Engineer: The target is the Legionella valyl-tRNA synthetase modifier: MDKKMATKLAVLCSALFVTGMCFSSQIDKEAISRRCDNVYNTLDRMFEEQKHEPCAYDVQYAGWVMQGAAALVRSERYPTALKNLRIAGGNLIRVYSKAQECAYFSPKVKSSLDEISLLINELENNSN

The starting antibody Fv, numbered sequentially along each chain, is: VH: QVELVQSGAEVKKPGESLKISCKGSGYDFTDYWIGWVRQAPGKGLEWMGEIDPGQSIIEYSPSFQGQVTISADKSISTAYLQWSSLKASDTAMYYCARDSRRSQALDYWGQGTLVTVSS VL: DIALTQPASVSGSPGQSITISCTGTSSDVGGYNFISWYQQHPGKAPKLMIYEVSRRPSGVSNRFSGSKSGNTASLTISGLQAEDEADYYCSSKDVLDLTTVFGGGTKLTVL

A model of the two together, with the target as the first chain:
Amino acid sequence: MDKKMATKLAVLCSALFVTGMCFSSQIDKEAISRRCDNVYNTLDRMFEEQKHEPCAYDVQYAGWVMQGAAALVRSERYPTALKNLRIAGGNLIRVYSKAQECAYFSPKVKSSLDEISLLINELENNSN
Amino acid sequence: QVELVQSGAEVKKPGESLKISCKGSGYDFTDYWIGWVRQAPGKGLEWMGEIDPGQSIIEYSPSFQGQVTISADKSISTAYLQWSSLKASDTAMYYCARDSRRSQALDYWGQGTLVTVSS
Amino acid sequence: DIALTQPASVSGSPGQSITISCTGTSSDVGGYNFISWYQQHPGKAPKLMIYEVSRRPSGVSNRFSGSKSGNTASLTISGLQAEDEADYYCSSKDVLDLTTVFGGGTKLTVL
């Protein structure tokens, strides 16, 4: 719905004379923020389970960046939130691709990577 | 062994451009951010910004946004700090330093580049 | 941006312990940020002494220790020696906008 704010306002306000409806296009910031927090919680739990394994701090860092992204989305700071999503994703790509060095974490970060990719696409498509 | 080697000291006039360099060796250059830190004569350290050469992501301190350009050429393991028009207040020592994603700290520092800007 | 406040100077005698404080202006020192400490001798580049609040890099004496309580991080130097005389800076990285800030620095004098 978010990319439709200006279009919805323009279209619906143009159609005000006919239908009296005016929608605004906006990012669903509550849903996106909650999804960022869920990724944080997943990564934090993963870290706590085996914090002494190689690459644990890379997972923890990505989690903190996702927590920051959630706060940035709630504050409607979308360009900065998108940058955080890319940094977290890049860090987890390193963990995922280092199957030997990060043997414990590498297979476990895939679902978080997929979710971050979806979040990036949603912010890019809906924030102009 | 990790080493950051910076370009030599510069003496410039206000209004001139300048680009200083920081070459990293002894590690995979794309695995670490490179930060730039200013220290005016007799003053403290000021973080100017950082670049991730691997993803080409740049973060600037709000105080330096629009005042300088940070860039990197990963093919020669070199980061750059650049001014389009120097001011006398840009007179300072400029350090580059390697920022570890794991430790979130500047673990290795270059020797510094002294920039003097005067009429 | 986060502001970090350090005392301008501290002093101690050889063999004593001293503590340098670093206080954030909000919950950021206590929340999302990594805390590190740097030593700088005159005319030299800074050297990392402490990262992640309390961890020491290889080669840093165990006389240096770090801690955090609430919005205040602390660097403690035990068994003070003449070569500890230097400027000390705390630093914090803000994961919200991925920026770093230094404290104003503390000059340590060994008397």
């Amino acid at each position: 719905m978010d990319k439709k704010m200006a279009t919805k306002l323009a279209v619906l306000c143009s159609a005000l004379f006919v239908t009296g409806m005016c929608f605004s296009s906006q990012i669903d910031k509550e849903a996106i923020s909650r999804r960022c927090d869920n990724v944080y919680n997943t990564l934090d739990r993963m870290f706590e389970e085996q914090k002494h394994e190689p690459c644990a701090y890379d997972v923890q860092y990505a989690g903190w960046v996702m927590q920051g992204a959630a706060a940035l989305v709630r504050s409607e700071r979308y360009p900065t939130a998108l940058k955080n999503l890319r940094i977290a994703g890049g860090n987890l790509i390193r963990v995922y691709s280092k199957a030997q060095e990060c043997a414990y974490f590498s297979p476990k970060v895939k679902s978080s990577l997929d979710e971050i990719s979806l979040l990036i696409n949603e912010l890019e498509n809906n924030s102009n | 062994q990790v080493e950051l080697v910076q370009s030599g000291a510069e003496v410039k006039k206000p209004g001139e451009s300048l680009k200083i360099s920081c070459k990293g060796s002894g590690y995979d250059f794309t695995d670490y951010w490179i930060g730039w830190v200013r220290q005016a004569p007799g003053k403290g350290l000021e973080w100017m910004g950082e670049i991730d050469p691997g993803q080409s992501i740049i973060e600037y301190s709000p105080s330096f946004q629009g005042q300088v350009t940070i860039s990197a050429d990963k093919s020669i393991s070199t980061a750059y700090l650049q001014w389009s028009s120097l001011k006398a207040s840009d007179t300072a020592m400029y350090y580059c330093a390697r920022d570890s994603r794991r430790s979130q700290a500047l673990d290795y520092w270059g020797q510094g580049t002294l920039v003097t800007v005067s009429s | 941006d986060i502001a970090l406040t350090q005392p301008a100077s501290v002093s101690g005698s050889p063999g004593q312990s001293i503590t340098i404080s670093c206080t954030g202006t909000s919950s950021d020192v206590g929340g999302y940020n990594f805390i590190s400490w740097y030593q700088q001798h005159p005319g030299k580049a800074p050297k990392l002494m402490i990262y992640e609040v309390s961890r020491r890099p290889s080669g840093v004496s165990n006389r240096f220790s770090g801690s955090k309580s609430g919005n205040t991080a602390s660097l403690t130097i035990s068994g003070l020696q003449a070569e500890d005389e230097a400027d000390y800076y705390c630093s914090s990285k803000d994961v919200l906008d991925l920026t770093t800030v230094f404290g104003g620095g503390t000059k340590l004098t060994v008397l």

Analyst: All structures and binding outcomes here are computer predictions, not measurements.

Engineer: Heavy Gln104 rests against target Tyr61. What does heavy Gln104→Arg do?

Analyst: It comes out behind in the prediction, so the starting design remains the reference. The mutant has no reliably placed complex, leaving no contacts to explain why.

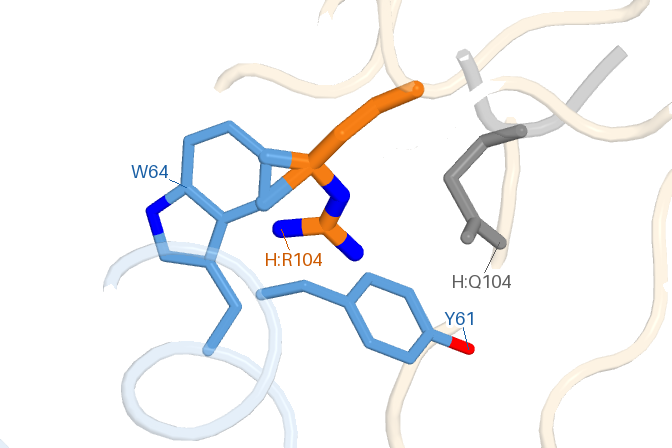
Heavy Gln104→Arg, with the old side chain gray, the new one orange, and target Tyr61 and Trp64 blue. Each close-up shows one of several predicted models, with close polar atoms joined by dashes; the description keeps to bonds found in a majority of the models.

Engineer: What about heavy Arg102→Tyr + light Leu98→Tyr? The arginine forms a salt bridge with target Glu101 but lies near positive target Arg94; the leucine touches target Ile87.

Analyst: Predicted affinity is lower, and neither edit is kept. The binding geometry is uncertain, and the blame cannot be divided between them.

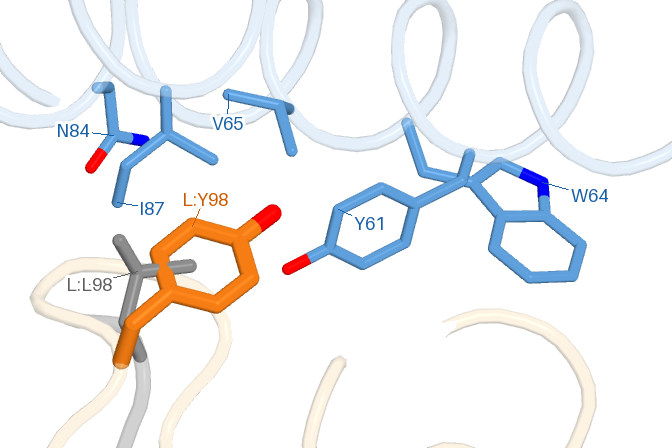
Light Leu98→Tyr with target Tyr61, Trp64, Val65, Asn84 and Ile87.

Engineer: Heavy Ala105, in CDR-H3, makes no lasting target contact. How does heavy Ala105→Pro fare?

Analyst: The modelled interaction gets stronger, making this the reference. Proline makes no lasting contact either, but backbone hydrogen bonds appear between heavy Arg101 and target Asn91, and between light Leu96 and target Asn84. Heavy Arg101 also escapes the like charge of target Arg94, while heavy Gln104 leaves target Tyr61. Proline probably acts indirectly, by shaping the loop.

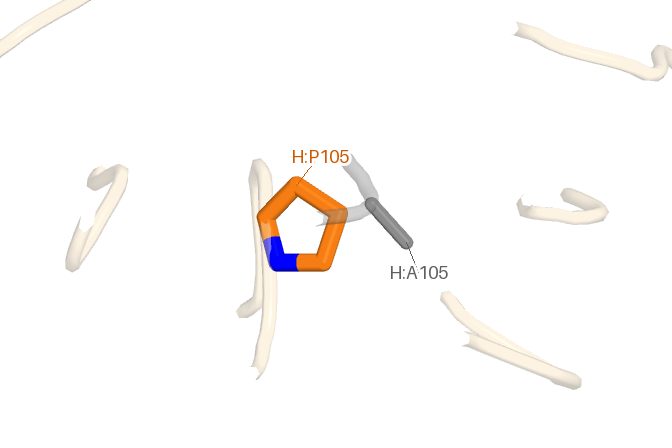
Heavy Ala105→Pro, with no target residue near enough to show.

Engineer: Light Lys93 lies against target Tyr61. And light Lys93→Arg?

Analyst: Predicted affinity is about the same, so lysine stays. Arginine hydrogen-bonds to that tyrosine, apparently an even trade for the packing.

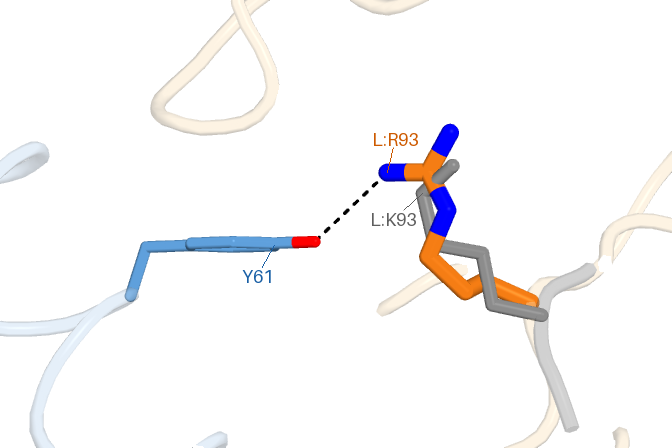
Light Lys93→Arg beside target Tyr61.

Engineer: Take light Val95→Arg + light Leu98→Ala. The valine grazes target Gly68, and the leucine sits against target Val65 and Ile87.

Analyst: The prediction is roughly level, and the reference stands. Arginine hydrogen-bonds to target Gln67, while alanine only brushes target Tyr61. The new bond may offset lost packing, though neither edit is seen alone.

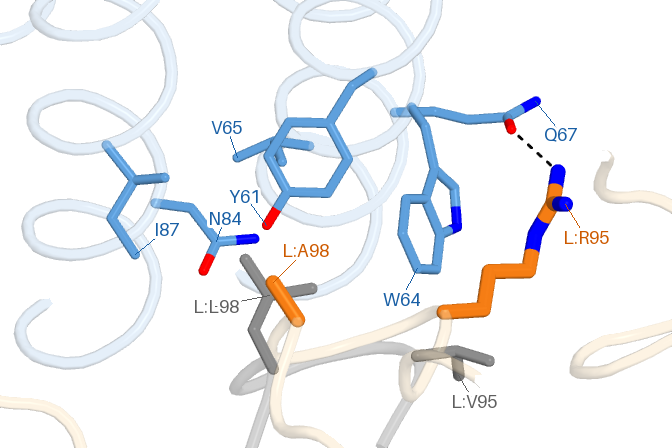
Light Val95→Arg + light Leu98→Ala with target residues including Tyr61, Val65, Gln67 and Ile87.

Engineer: What of heavy Asp52→Trp + heavy Ser103→Met? The aspartate, in CDR-H2, forms a salt bridge with target Arg94; the serine just reaches target Asp58.

Analyst: This mutant comes out far ahead in the prediction and becomes the reference. Tryptophan covers target Gly90 and Asn91, and methionine meets target Tyr57. Glycine leaves room on a helix for a broad ring, so added packing plausibly outweighs the lost salt bridge. The credit belongs to the pair.

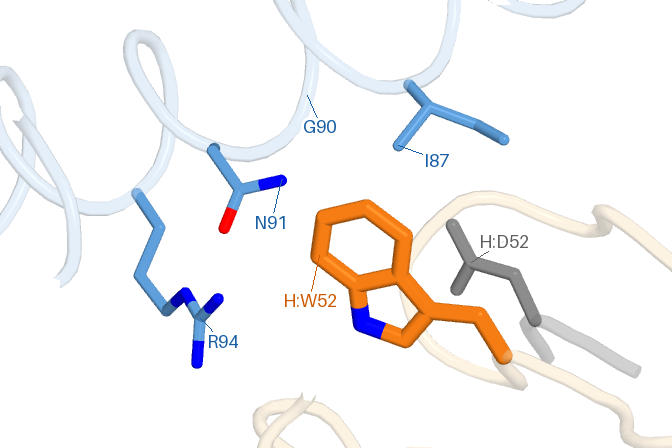
Heavy Asp52→Trp with target Ile87, Gly90, Asn91 and Arg94.

Engineer: Heavy Arg101 now leans on target Tyr61. What happens with heavy Arg101→Leu?

Analyst: The modelled interaction gets much weaker, so arginine stays. Leucine touches target Arg94 instead, and packing elsewhere against target Lys83 and Leu72 disappears. That suggests a shift across the interface.

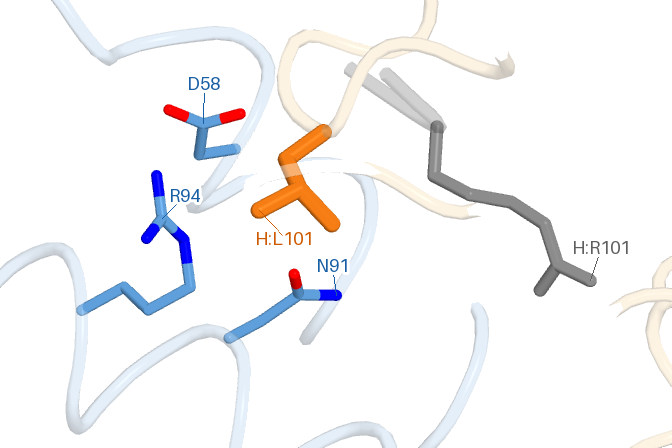
Heavy Arg101→Leu, the old binder overlaid on the new pose, with target Asp58, Asn91 and Arg94.

Engineer: And heavy Arg101→Tyr, placing a ring where arginine meets target Tyr61?

Analyst: It falls far behind the reference in the prediction. Tyrosine still touches target Tyr61, so the contacts don't readily explain the drop.

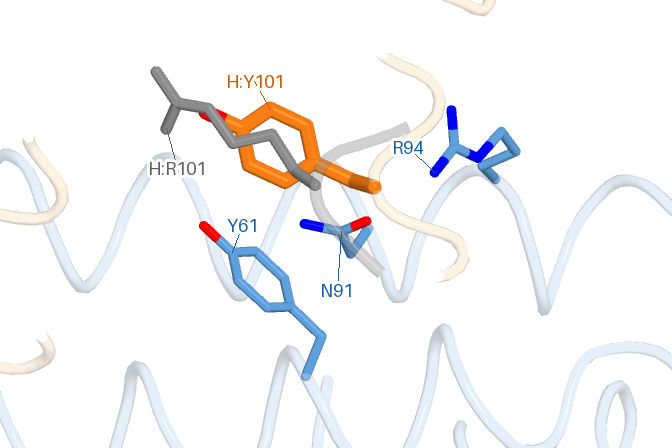
Heavy Arg101→Tyr with target Tyr61, Asn91 and Arg94.

Engineer: How about a larger ring at that same contact, heavy Arg101→Trp?

Analyst: Predicted affinity is much lower, and arginine is retained. Tryptophan reaches target Tyr61 and Ile87, while light Leu96 loses target Leu72. With three uncharged replacements behind, arginine's charge or flexible, hydrogen-bonding reach probably matters.

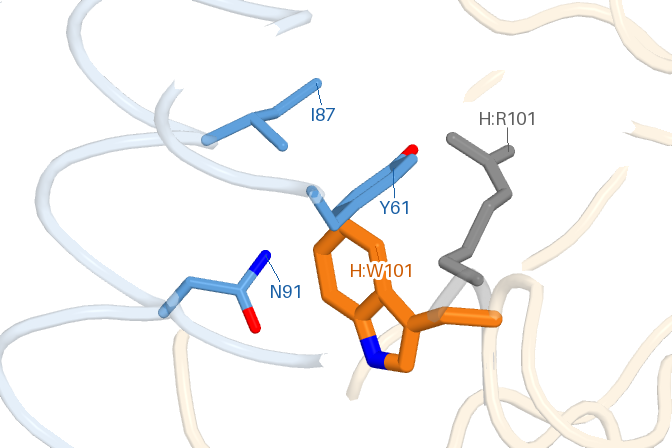
Heavy Arg101→Trp with target Tyr61, Ile87 and Asn91.

Engineer: Consider heavy Asp31→Glu + light Phe34→Ser. The aspartate touches target Arg94 and forms a salt bridge with target Lys98; the phenylalanine lies against target Trp64.

Analyst: The pair comes out far behind in the prediction and is dropped. Glutamate forms salt bridges with both positive residues, but serine has no stable target contact. Lost aromatic packing is the likelier cause, although the pair cannot establish that.

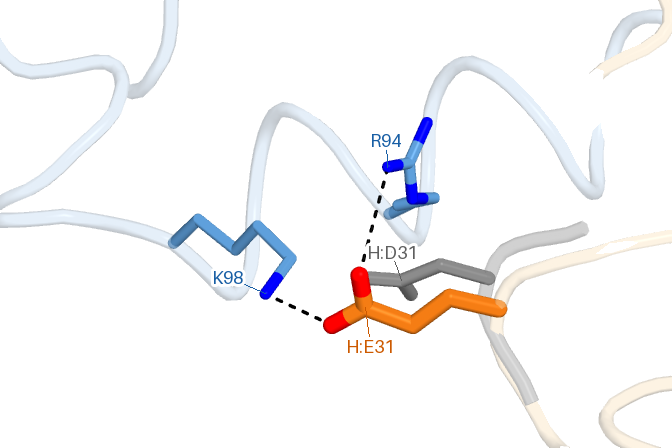
Heavy Asp31→Glu with target Arg94 and Lys98.

Engineer: Heavy Trp33 contacts target Ile87, and heavy Trp52 covers target Gly90 and Asn91. What does heavy Trp33→Glu + heavy Trp52→Asp give?

Analyst: A much weaker modelled interaction, so both tryptophans stay. Glutamate finds no steady partner, and aspartate only skims target Arg94. Despite nearby positive charges, small acids seem unable to replace the rings' packing on this helix.

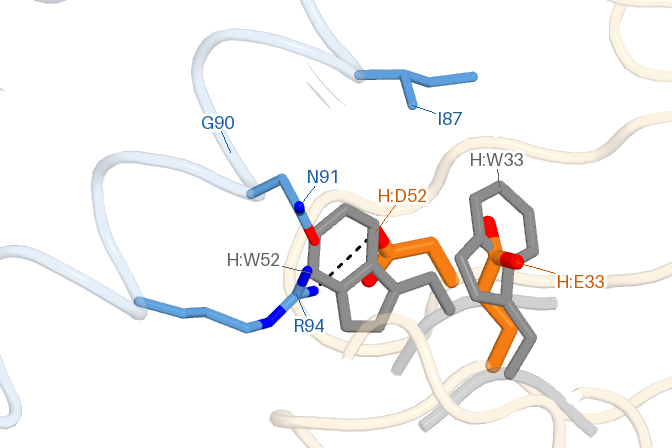
Heavy Trp33→Glu + heavy Trp52→Asp with target Ile87, Gly90, Asn91 and Arg94.

Engineer: Heavy Met103 rests on target Tyr57. What follows from heavy Met103→Pro?

Analyst: Predicted affinity is higher, and this becomes the reference. Proline keeps that contact, heavy Arg101 hydrogen-bonds to target Tyr61, and heavy Trp52 reaches target Arg94. Heavy Arg102 trades a salt bridge with target Asp58 for a hydrogen bond to target Gln60, and no longer sits near target Arg94. A stiffer loop may position both binder arginines better.

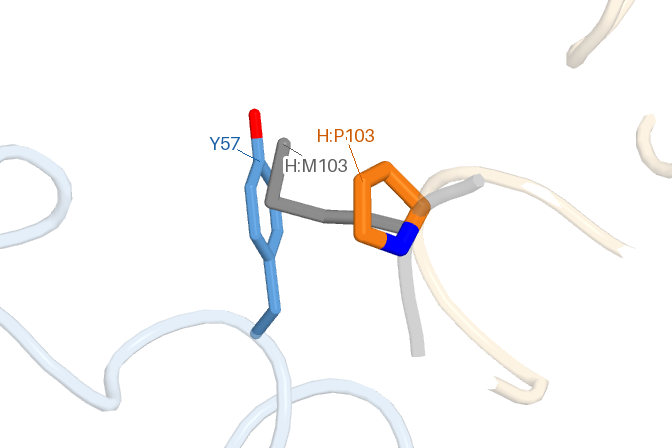
Heavy Met103→Pro beside target Tyr57.

Engineer: Light Leu98 nestles among target Val65, Asn84 and Ile87. How does light Leu98→Glu compare?

Analyst: The modelled interaction gets far weaker, so leucine remains. Glutamate hydrogen-bonds to target Tyr61 and still touches target Ile87, but putting a charge in this largely nonpolar patch probably costs more than the bond returns.

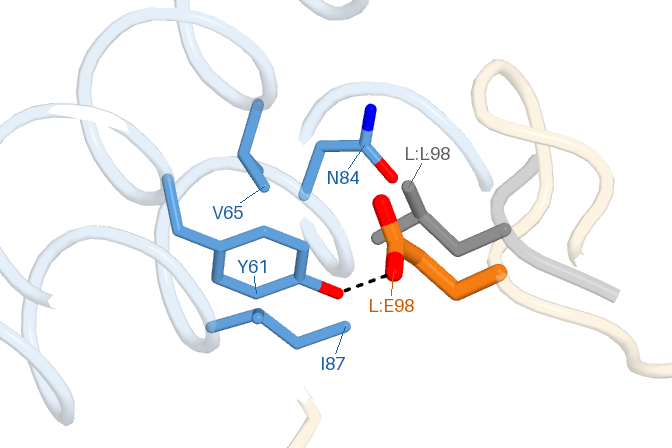
Light Leu98→Glu with target Tyr61, Val65, Asn84 and Ile87.

Engineer: Heavy Trp52 now spans target Gly90, Asn91 and Arg94. What about heavy Trp52→Tyr?

Analyst: Predicted affinity is far lower, and tryptophan is kept. No dependable binding geometry emerges, so it is only an inference that the smaller ring covers too little of the helix.

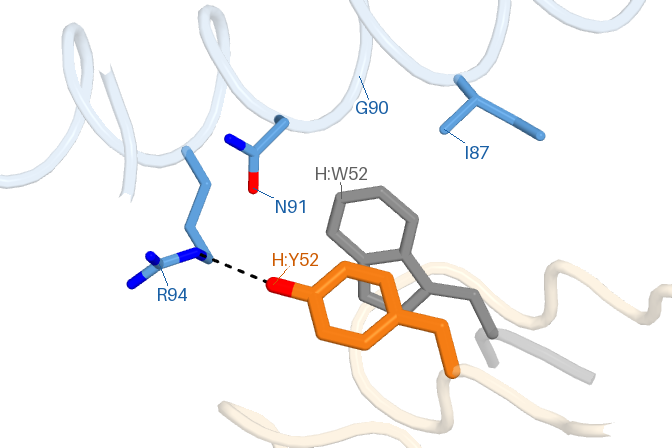
Heavy Trp52→Tyr with target Ile87, Gly90, Asn91 and Arg94.

Engineer: And light Tyr32→Ile + light Leu98→Phe? The tyrosine has no persistent target contact; the leucine touches target Val65, Asn84 and Ile87.

Analyst: The prediction hardly moves, leaving the reference in place. Isoleucine also lacks a steady contact, while phenylalanine settles against target Tyr61, Trp64 and Val65, apparently exchanging one hydrophobic fit for another.

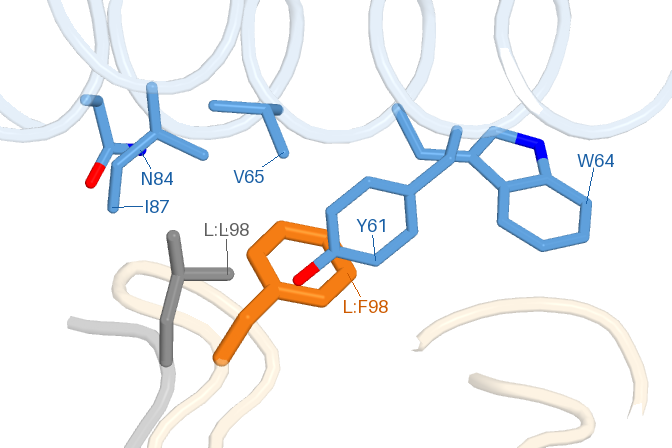
Light Leu98→Phe with target Tyr61, Trp64, Val65, Asn84 and Ile87.

Engineer: Which design is best overall?

Analyst: The one carrying heavy Asp52→Trp + heavy Ser103→Pro + heavy Ala105→Pro. It comes out far ahead of the start in the prediction, with a confidently modelled interface: VH: QVELVQSGAEVKKPGESLKISCKGSGYDFTDYWIGWVRQAPGKGLEWMGEIWPGQSIIEYSPSFQGQVTISADKSISTAYLQWSSLKASDTAMYYCARDSRRPQPLDYWGQGTLVTVSS VL: DIALTQPASVSGSPGQSITISCTGTSSDVGGYNFISWYQQHPGKAPKLMIYEVSRRPSGVSNRFSGSKSGNTASLTISGLQAEDEADYYCSSKDVLDLTTVFGGGTKLTVL

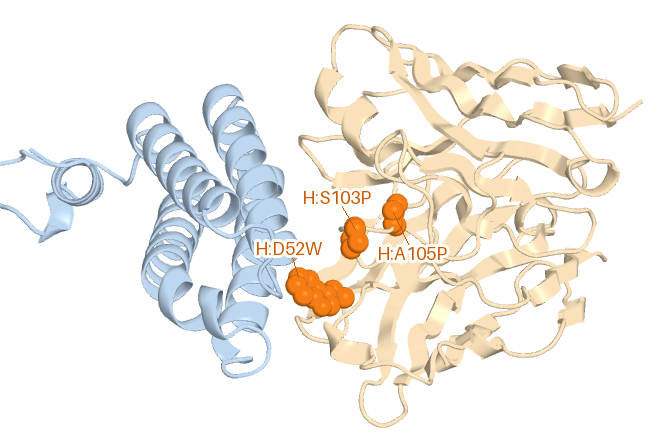
The final complex, target pale blue and binder pale orange, with side chains changed from the start as orange spheres.

Engineer: What does this target want from a binder?

Analyst: The predictions favor broad packing against its helices: heavy Trp52 over target Gly90, Asn91 and Arg94, heavy Trp33 and Ile57 against target Ile87, and light Phe34 against target Trp64. Light Leu96 covers target Gly68 and Leu72, and light position 98 suits a nonpolar side chain. Acidic heavy Asp31 and Glu59 pair with target Lys98 and Lys83, respectively.

In CDR-H3, they favor prolines at heavy 103 and 105, with heavy Arg101 and Arg102 hydrogen-bonding to target Tyr61 and Gln60. They argue against shrinking heavy Trp52, replacing heavy Arg101 with a hydrophobic or aromatic residue, and placing arginine at heavy 104 or an acid at light 98. Trading away contacting aromatic rings for polar side chains also looks unfavorable, though that evidence comes from paired edits.